The target is a bacterial STAS/SEC14 domain-containing protein.

Target sequence: MPISIDYDRKENVIYTKAEGVIKLDDIISYFSSAATSDLKKGYRVLADYSDAILELSNEDIYEMARRRKVMLDTDKKISIAVFCKEDLVFGLGRIYEALLDEDKYNVMIFRSQEEARKWLGV

Starting nanobody binder, numbered sequentially along the chain: QVQLQESGGGLVQPGGSLRLSCAASGYTNSNSSDNWVRQAPGEGREWVSGIIWRDGNTYYADSVKGRFTIARDNVKNTLYLLMDSLKSDDTAVYYCARVLFFLIDFLFLIYWGQGTQVTVSS

Predicted structure:
Amino acid sequence: MPISIDYDRKENVIYTKAEGVIKLDDIISYFSSAATSDLKKGYRVLADYSDAILELSNEDIYEMARRRKVMLDTDKKISIAVFCKEDLVFGLGRIYEALLDEDKYNVMIFRSQEEARKWLGV
Amino acid sequence: QVQLQESGGGLVQPGGSLRLSCAASGYTNSNSSDNWVRQAPGEGREWVSGIIWRDGNTYYADSVKGRFTIARDNVKNTLYLLMDSLKSDDTAVYYCARVLFFLIDFLFLIYWGQGTQVTVSS
Repeated sequence: MPISIDYDRKENVIYTKAEGVIKLDDIISYFSSAATSDLKKGYRVLADYSDAILELSNEDIYEMARRRKVMLDTDKKISIAVFCKEDLVFGLGRIYEALLDEDKYNVMIFRSQEEARKWLGV
Repeated sequence: QVQLQESGGGLVQPGGSLRLSCAASGYTNSNSSDNWVRQAPGEGREWVSGIIWRDGNTYYADSVKGRFTIARDNVKNTLYLLMDSLKSDDTAVYYCARVLFFLIDFLFLIYWGQGTQVTVSS
């Protein structure tokens, strides 16, 4: 499975790993799995995208925009640690960070999984 | 459909200047960015600069900050990279890239241009 989710309910952390070629159906399945999880407020995310390749067409983008699910709104700030190896992905992390609402999200991009886990407290 | 076509590459001496252009059309939204990415021979791709669609804010890799300027002309649908004080380390194929972010996770889709060669040598 190109995108896997493991929710540690005790620590209230979502572990996401993306590997190989990621297609539209994989992303839709990921959103469906997240939407059906009973996430506690203030959950944290450790996202490992170090081995992922996204292959989406223009048509896939329009389809995804139509199918986008409303994510759970929370009163607590969500921390997201992203682990990636490649310079391209790391640089795009700066754009991602700039796009997020600072009142709702605290995001950090790492080249080391150890540092990502330490920053996230896992 | 997103279409990207670069132009303006060439041979310059160290300390010289170039202006790259990218004719850019197709889908965009407020969470999009237009970017320049480069790849030197035998190396991975390096993010160089980005401009966010919704607010026009610009961001730069540390290696080019102060020397390169990204700009976008929405009337001409053209993205620019103004490169000054060029160094031999700037020699690479430069790609125009449109990145669409899915803000719930660090997921994104990249549309690539075909690239234009920049060579900085004595």

All structures and binding changes described here are computed predictions rather than measurements.

With the starting nanobody as the parent, the CDR3 mutation L107F leaves predicted binding about the same. Leucine packs against target Y49, and the larger phenylalanine also reaches target I3 and Y30. The added contact brings no clear benefit, and the parent stays.

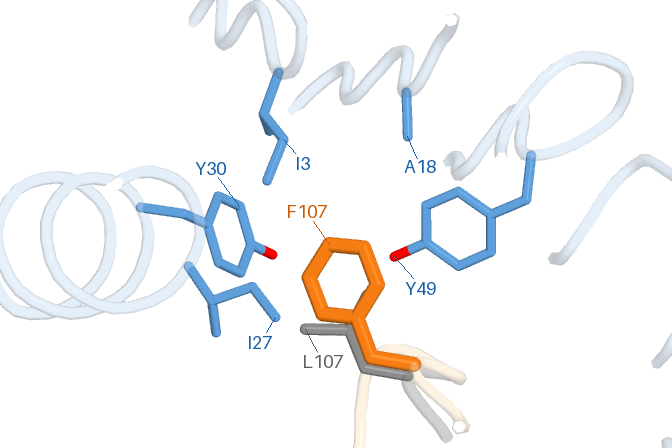
L107F beside target I3, I27, Y30 and Y49, with the old side chain gray, the new one orange and target residues blue. The close-ups each come from a single predicted structure, whose polar contacts are dashed; only those that persist from model to model count as bonds in the text.

S30Y, in CDR1, is predicted to be neutral and is not kept. Serine and tyrosine both merely graze target L99. Binder N31 gains contact with that residue, while binder L103 loses its packing against target L99 and L100.

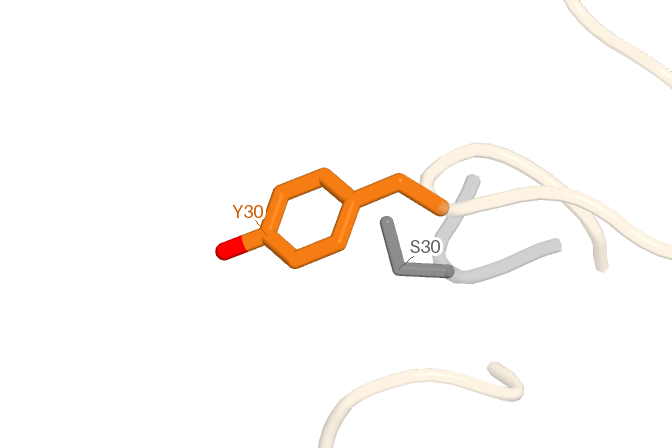
S30Y, with no target residue near enough to be drawn.

Y27I+F102E+F106L gives a large predicted loss and is dropped. In the parent, binder Y27 contacts target I61 and Y62, binder F102 meets target M64, and binder F106 sits in a pocket that includes target Y49, V89, L92 and Y96. The mutant cannot be placed reliably. Removing aromatic rings and introducing a charge plausibly disrupt this hydrophobic packing, but the effects cannot be separated.

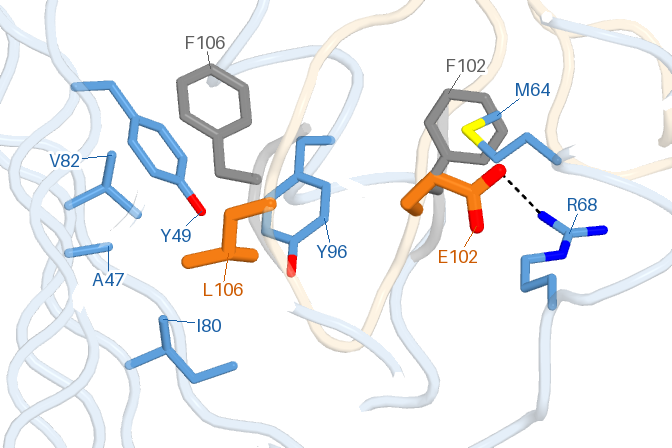
F106L and F102E with target Y49, M64, R68, V82 and Y96.

N31L+N35K+G50V is predicted to diminish binding sharply, so the parent stands. The original CDR1 and CDR2 residues only brush target L92, I95 and L99, and the mutant has no dependable binding geometry. Extra bulk or charge may fit poorly beside this nonpolar helix, or may disturb the nanobody's own loops.

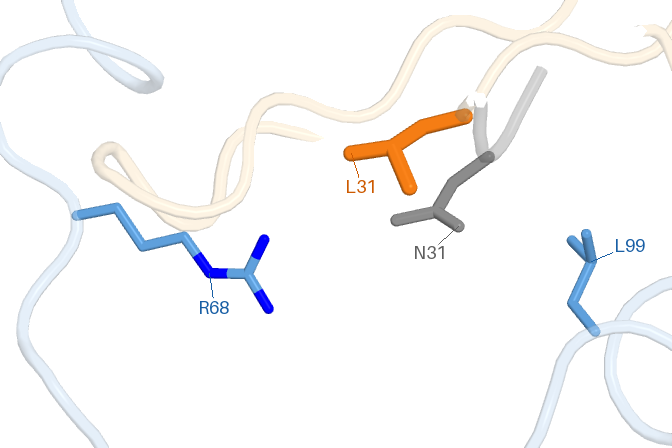
N31L overlaid on the parent's pose, near target R68 and L99.

F106Y makes little difference to predicted binding and is not adopted. Tyrosine occupies the same pocket, exchanging a backbone hydrogen bond to target Y96 for hydrogen bonds to the backbone of target V89 and G93. It also trades packing with target L92 for I109. The pocket appears to accept either aromatic ring.

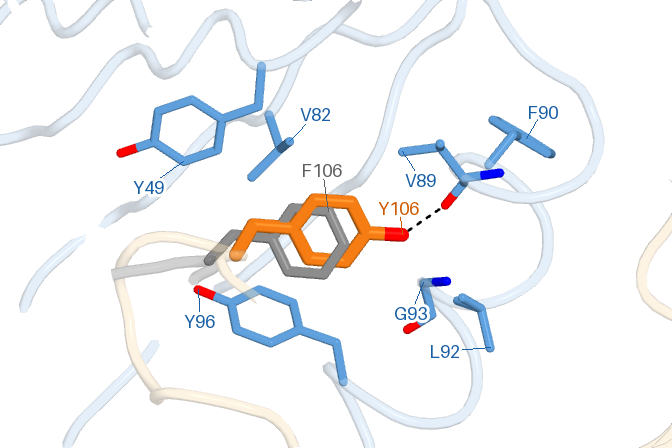
F106Y among target Y49, V89, L92, G93 and Y96.

For I52L+W53Y+L109K, predicted binding is essentially unchanged. In CDR2, leucine 52 preserves packing against target I95 and L99, and neither residue at 53 makes lasting contact. In CDR3, lysine 109 still touches target I61 and replaces packing against target L56 with a hydrogen bond to its backbone. The parent is retained.

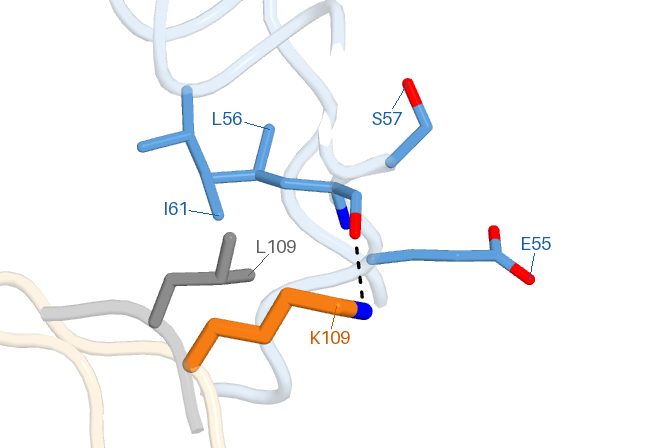
L109K beside target E55, L56, S57 and I61.

I104Y+L107F+L109K yields a predicted gain and becomes the parent. Where isoleucine 104 made only glancing contact, tyrosine lies against target R68, K69 and L72. Binder F107 extends beyond target Y49 to I3, I27, Y30, L54 and M64, and binder K109 hydrogen-bonds to the target L56 backbone. L107F and L109K each appeared in neutral designs, so the gain may come from I104Y or from the mutations acting together.

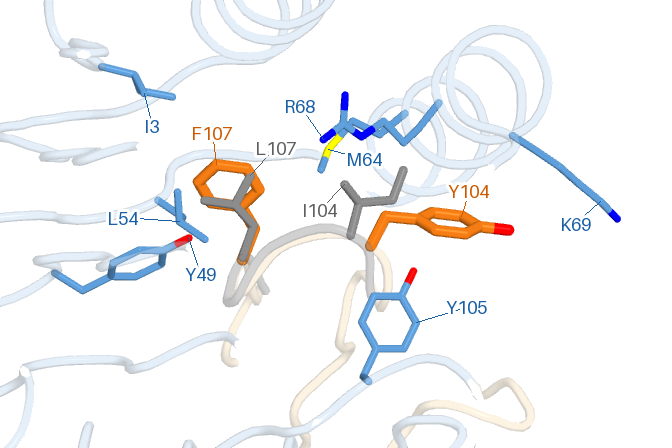
I104Y and L107F with target I3, Y49, L54, M64, R68 and K69.

D105G is predicted to boost binding and is carried forward. The aspartate forms a hydrogen bond with target Y30 and a salt bridge with target R68, whereas glycine only skims target Y96. Nearby, binder F106 shifts from target Y49 and V82 to L54 and I109, and binder F107 reaches target I22. Glycine's backbone freedom may let these rings settle better, outweighing the lost polar bonds.

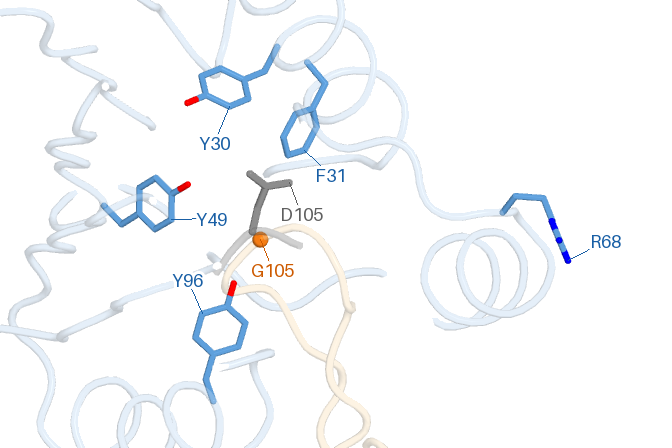
D105G near target Y30, F31, Y49, R68 and Y96.

The reversion K109L produces a large predicted loss and is rejected. In the current parent, the lysine packs against target I61 and forms a salt bridge with target E55, which leucine cannot do. No reliable complex emerges for the mutant. Because the starting nanobody accommodates leucine here, the need for lysine seems to have arisen with the remodelled CDR3.

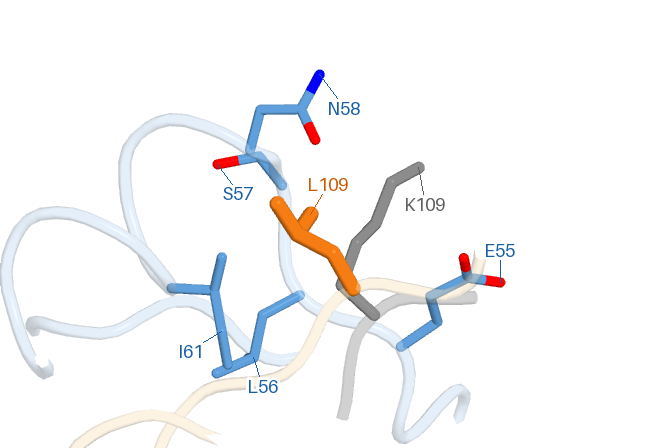
K109L superimposed on the parent's pose, with target E55, L56, N58 and I61.

Predicted binding holds steady with Y59L, in CDR2, and the mutation is set aside. Leucine keeps the tyrosine's contacts with target I95 and A98 and adds target R94, suggesting that this patch does not require an aromatic ring.

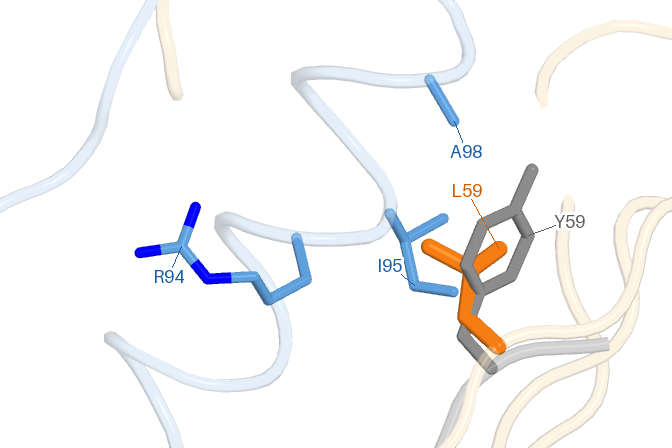
Y59L beside target R94, I95 and A98.

F107M is predicted to diminish binding, so phenylalanine stays. Methionine retains contact with target I22, I27, L54 and L56 but loses Y49. Binder Y111 also gives up its hydrogen bond to target N58. A rigid ring may pack better against the target tyrosine and steady the loop more than a flexible chain does.

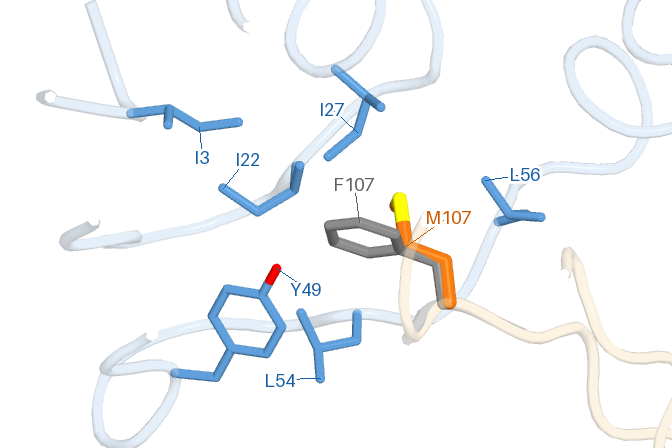
F107M among target I22, I27, Y49, L54 and L56.

A large predicted loss follows from F101R+F108W+K109L, which is discarded. In the parent, binder F101 rests against target L92, I95, Y96 and L99, while binder F108 contacts target L92 and pairs its backbone with those of target L54 and L56. The mutant's placement is uncertain. Arginine seems ill suited to the nonpolar patch and tryptophan may crowd its site, but K109L alone already causes a large loss, so neither can be judged separately.

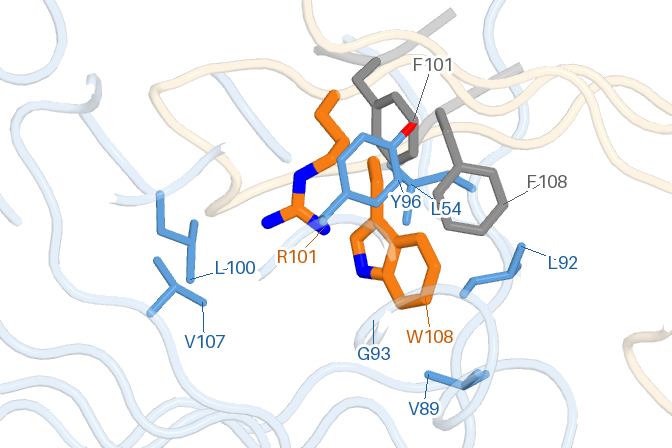
F108W and F101R with target L54, V89, L92, Y96 and L100.

On its own, F106L is predicted to diminish binding greatly and is not kept. Leucine touches target Y49, L54, G93 and Y96, but loses target V89, L92 and I109 and the backbone hydrogen bond to Y96. Together with the earlier tolerance of tyrosine, this suggests that the pocket needs an aromatic ring to fill it.

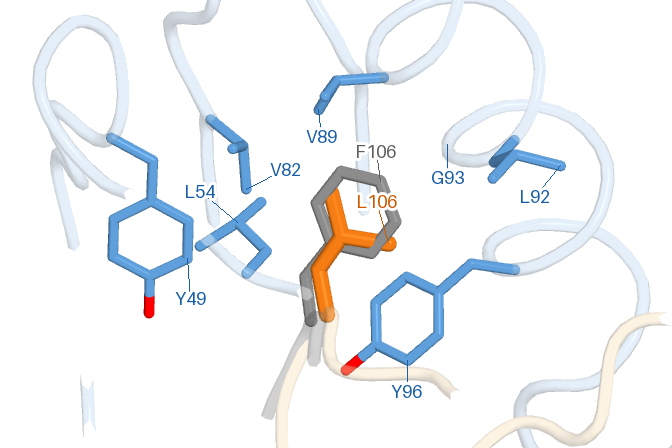
F106L among target Y49, L54, V89, L92 and Y96.

F102M brings a predicted gain and joins the parent. Both side chains pack against target I27 and M64, so the contacts do not explain the difference. The flexible methionine may simply conform more closely to this hydrophobic surface.

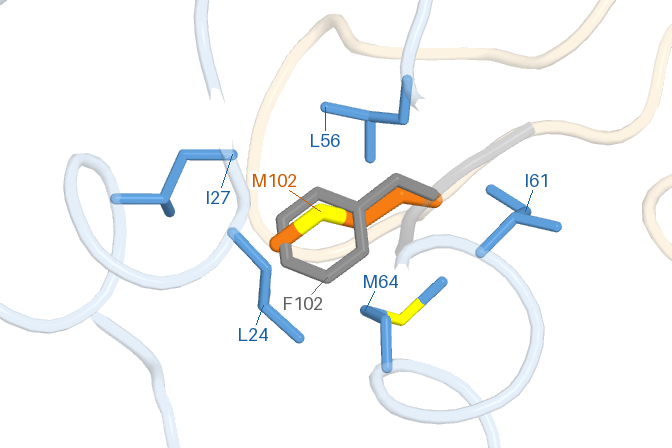
F102M near target L24, I27, L56, I61 and M64.

N35F+L100I+F101I leads to a large predicted loss and is not retained. In the parent, binder N35 lightly touches target L92 and I95, binder L100 meets target I61, and binder F101 covers the target helix from L92 to L99. The mutant adopts no trustworthy pose. Crowding at 35, altered branching at 100 and removal of the ring at 101 are all possible causes.

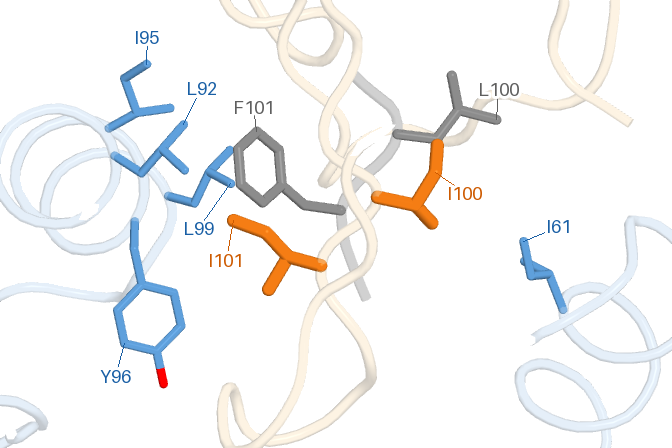
F101I and L100I with target I61, L92, I95, Y96 and L99.

The best design overall carries F102M+I104Y+D105G+L107F+L109K, all in CDR3, and shows a large predicted gain over the starting nanobody, with a confidently modelled interface.

Final sequence: QVQLQESGGGLVQPGGSLRLSCAASGYTNSNSSDNWVRQAPGEGREWVSGIIWRDGNTYYADSVKGRFTIARDNVKNTLYLLMDSLKSDDTAVYYCARVLFMLYGFFFKIYWGQGTQVTVSS

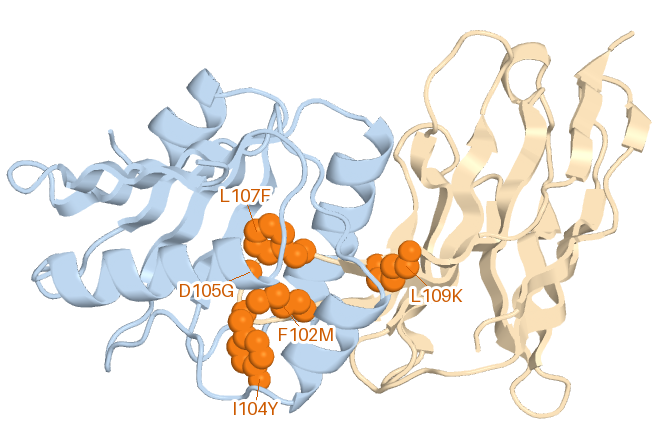
The final complex, with the target pale blue, the binder pale orange and side chains that differ from the start as orange spheres.

Against this target, the predictions favor a largely hydrophobic CDR3. They prefer an aromatic ring at binder 106, beside target V89, L92 and Y96, and phenylalanine at 107, against target I22, I27 and Y49. Methionine suits binder 102, glycine suits 105, and in this loop lysine at 109 pairs with target E55. Binder Y104, which finally lies against target M64, V70 and M71, is supported only as part of a combination.

Binder F101 and F108 supply further packing and backbone pairing, though neither is tested alone. Around them, framework V37, R45, W47 and W112 enclose target L88, and CDR2 covers target I95 and L99. The substitutions tried at binder 30, 52, 53 and 59 make little predicted difference. The predictions argue against leucine at 106, methionine at 107 and a return to leucine at 109 in the remodelled loop, and, less specifically, against combinations that put charge on the nonpolar contacts or add bulk at binder 35.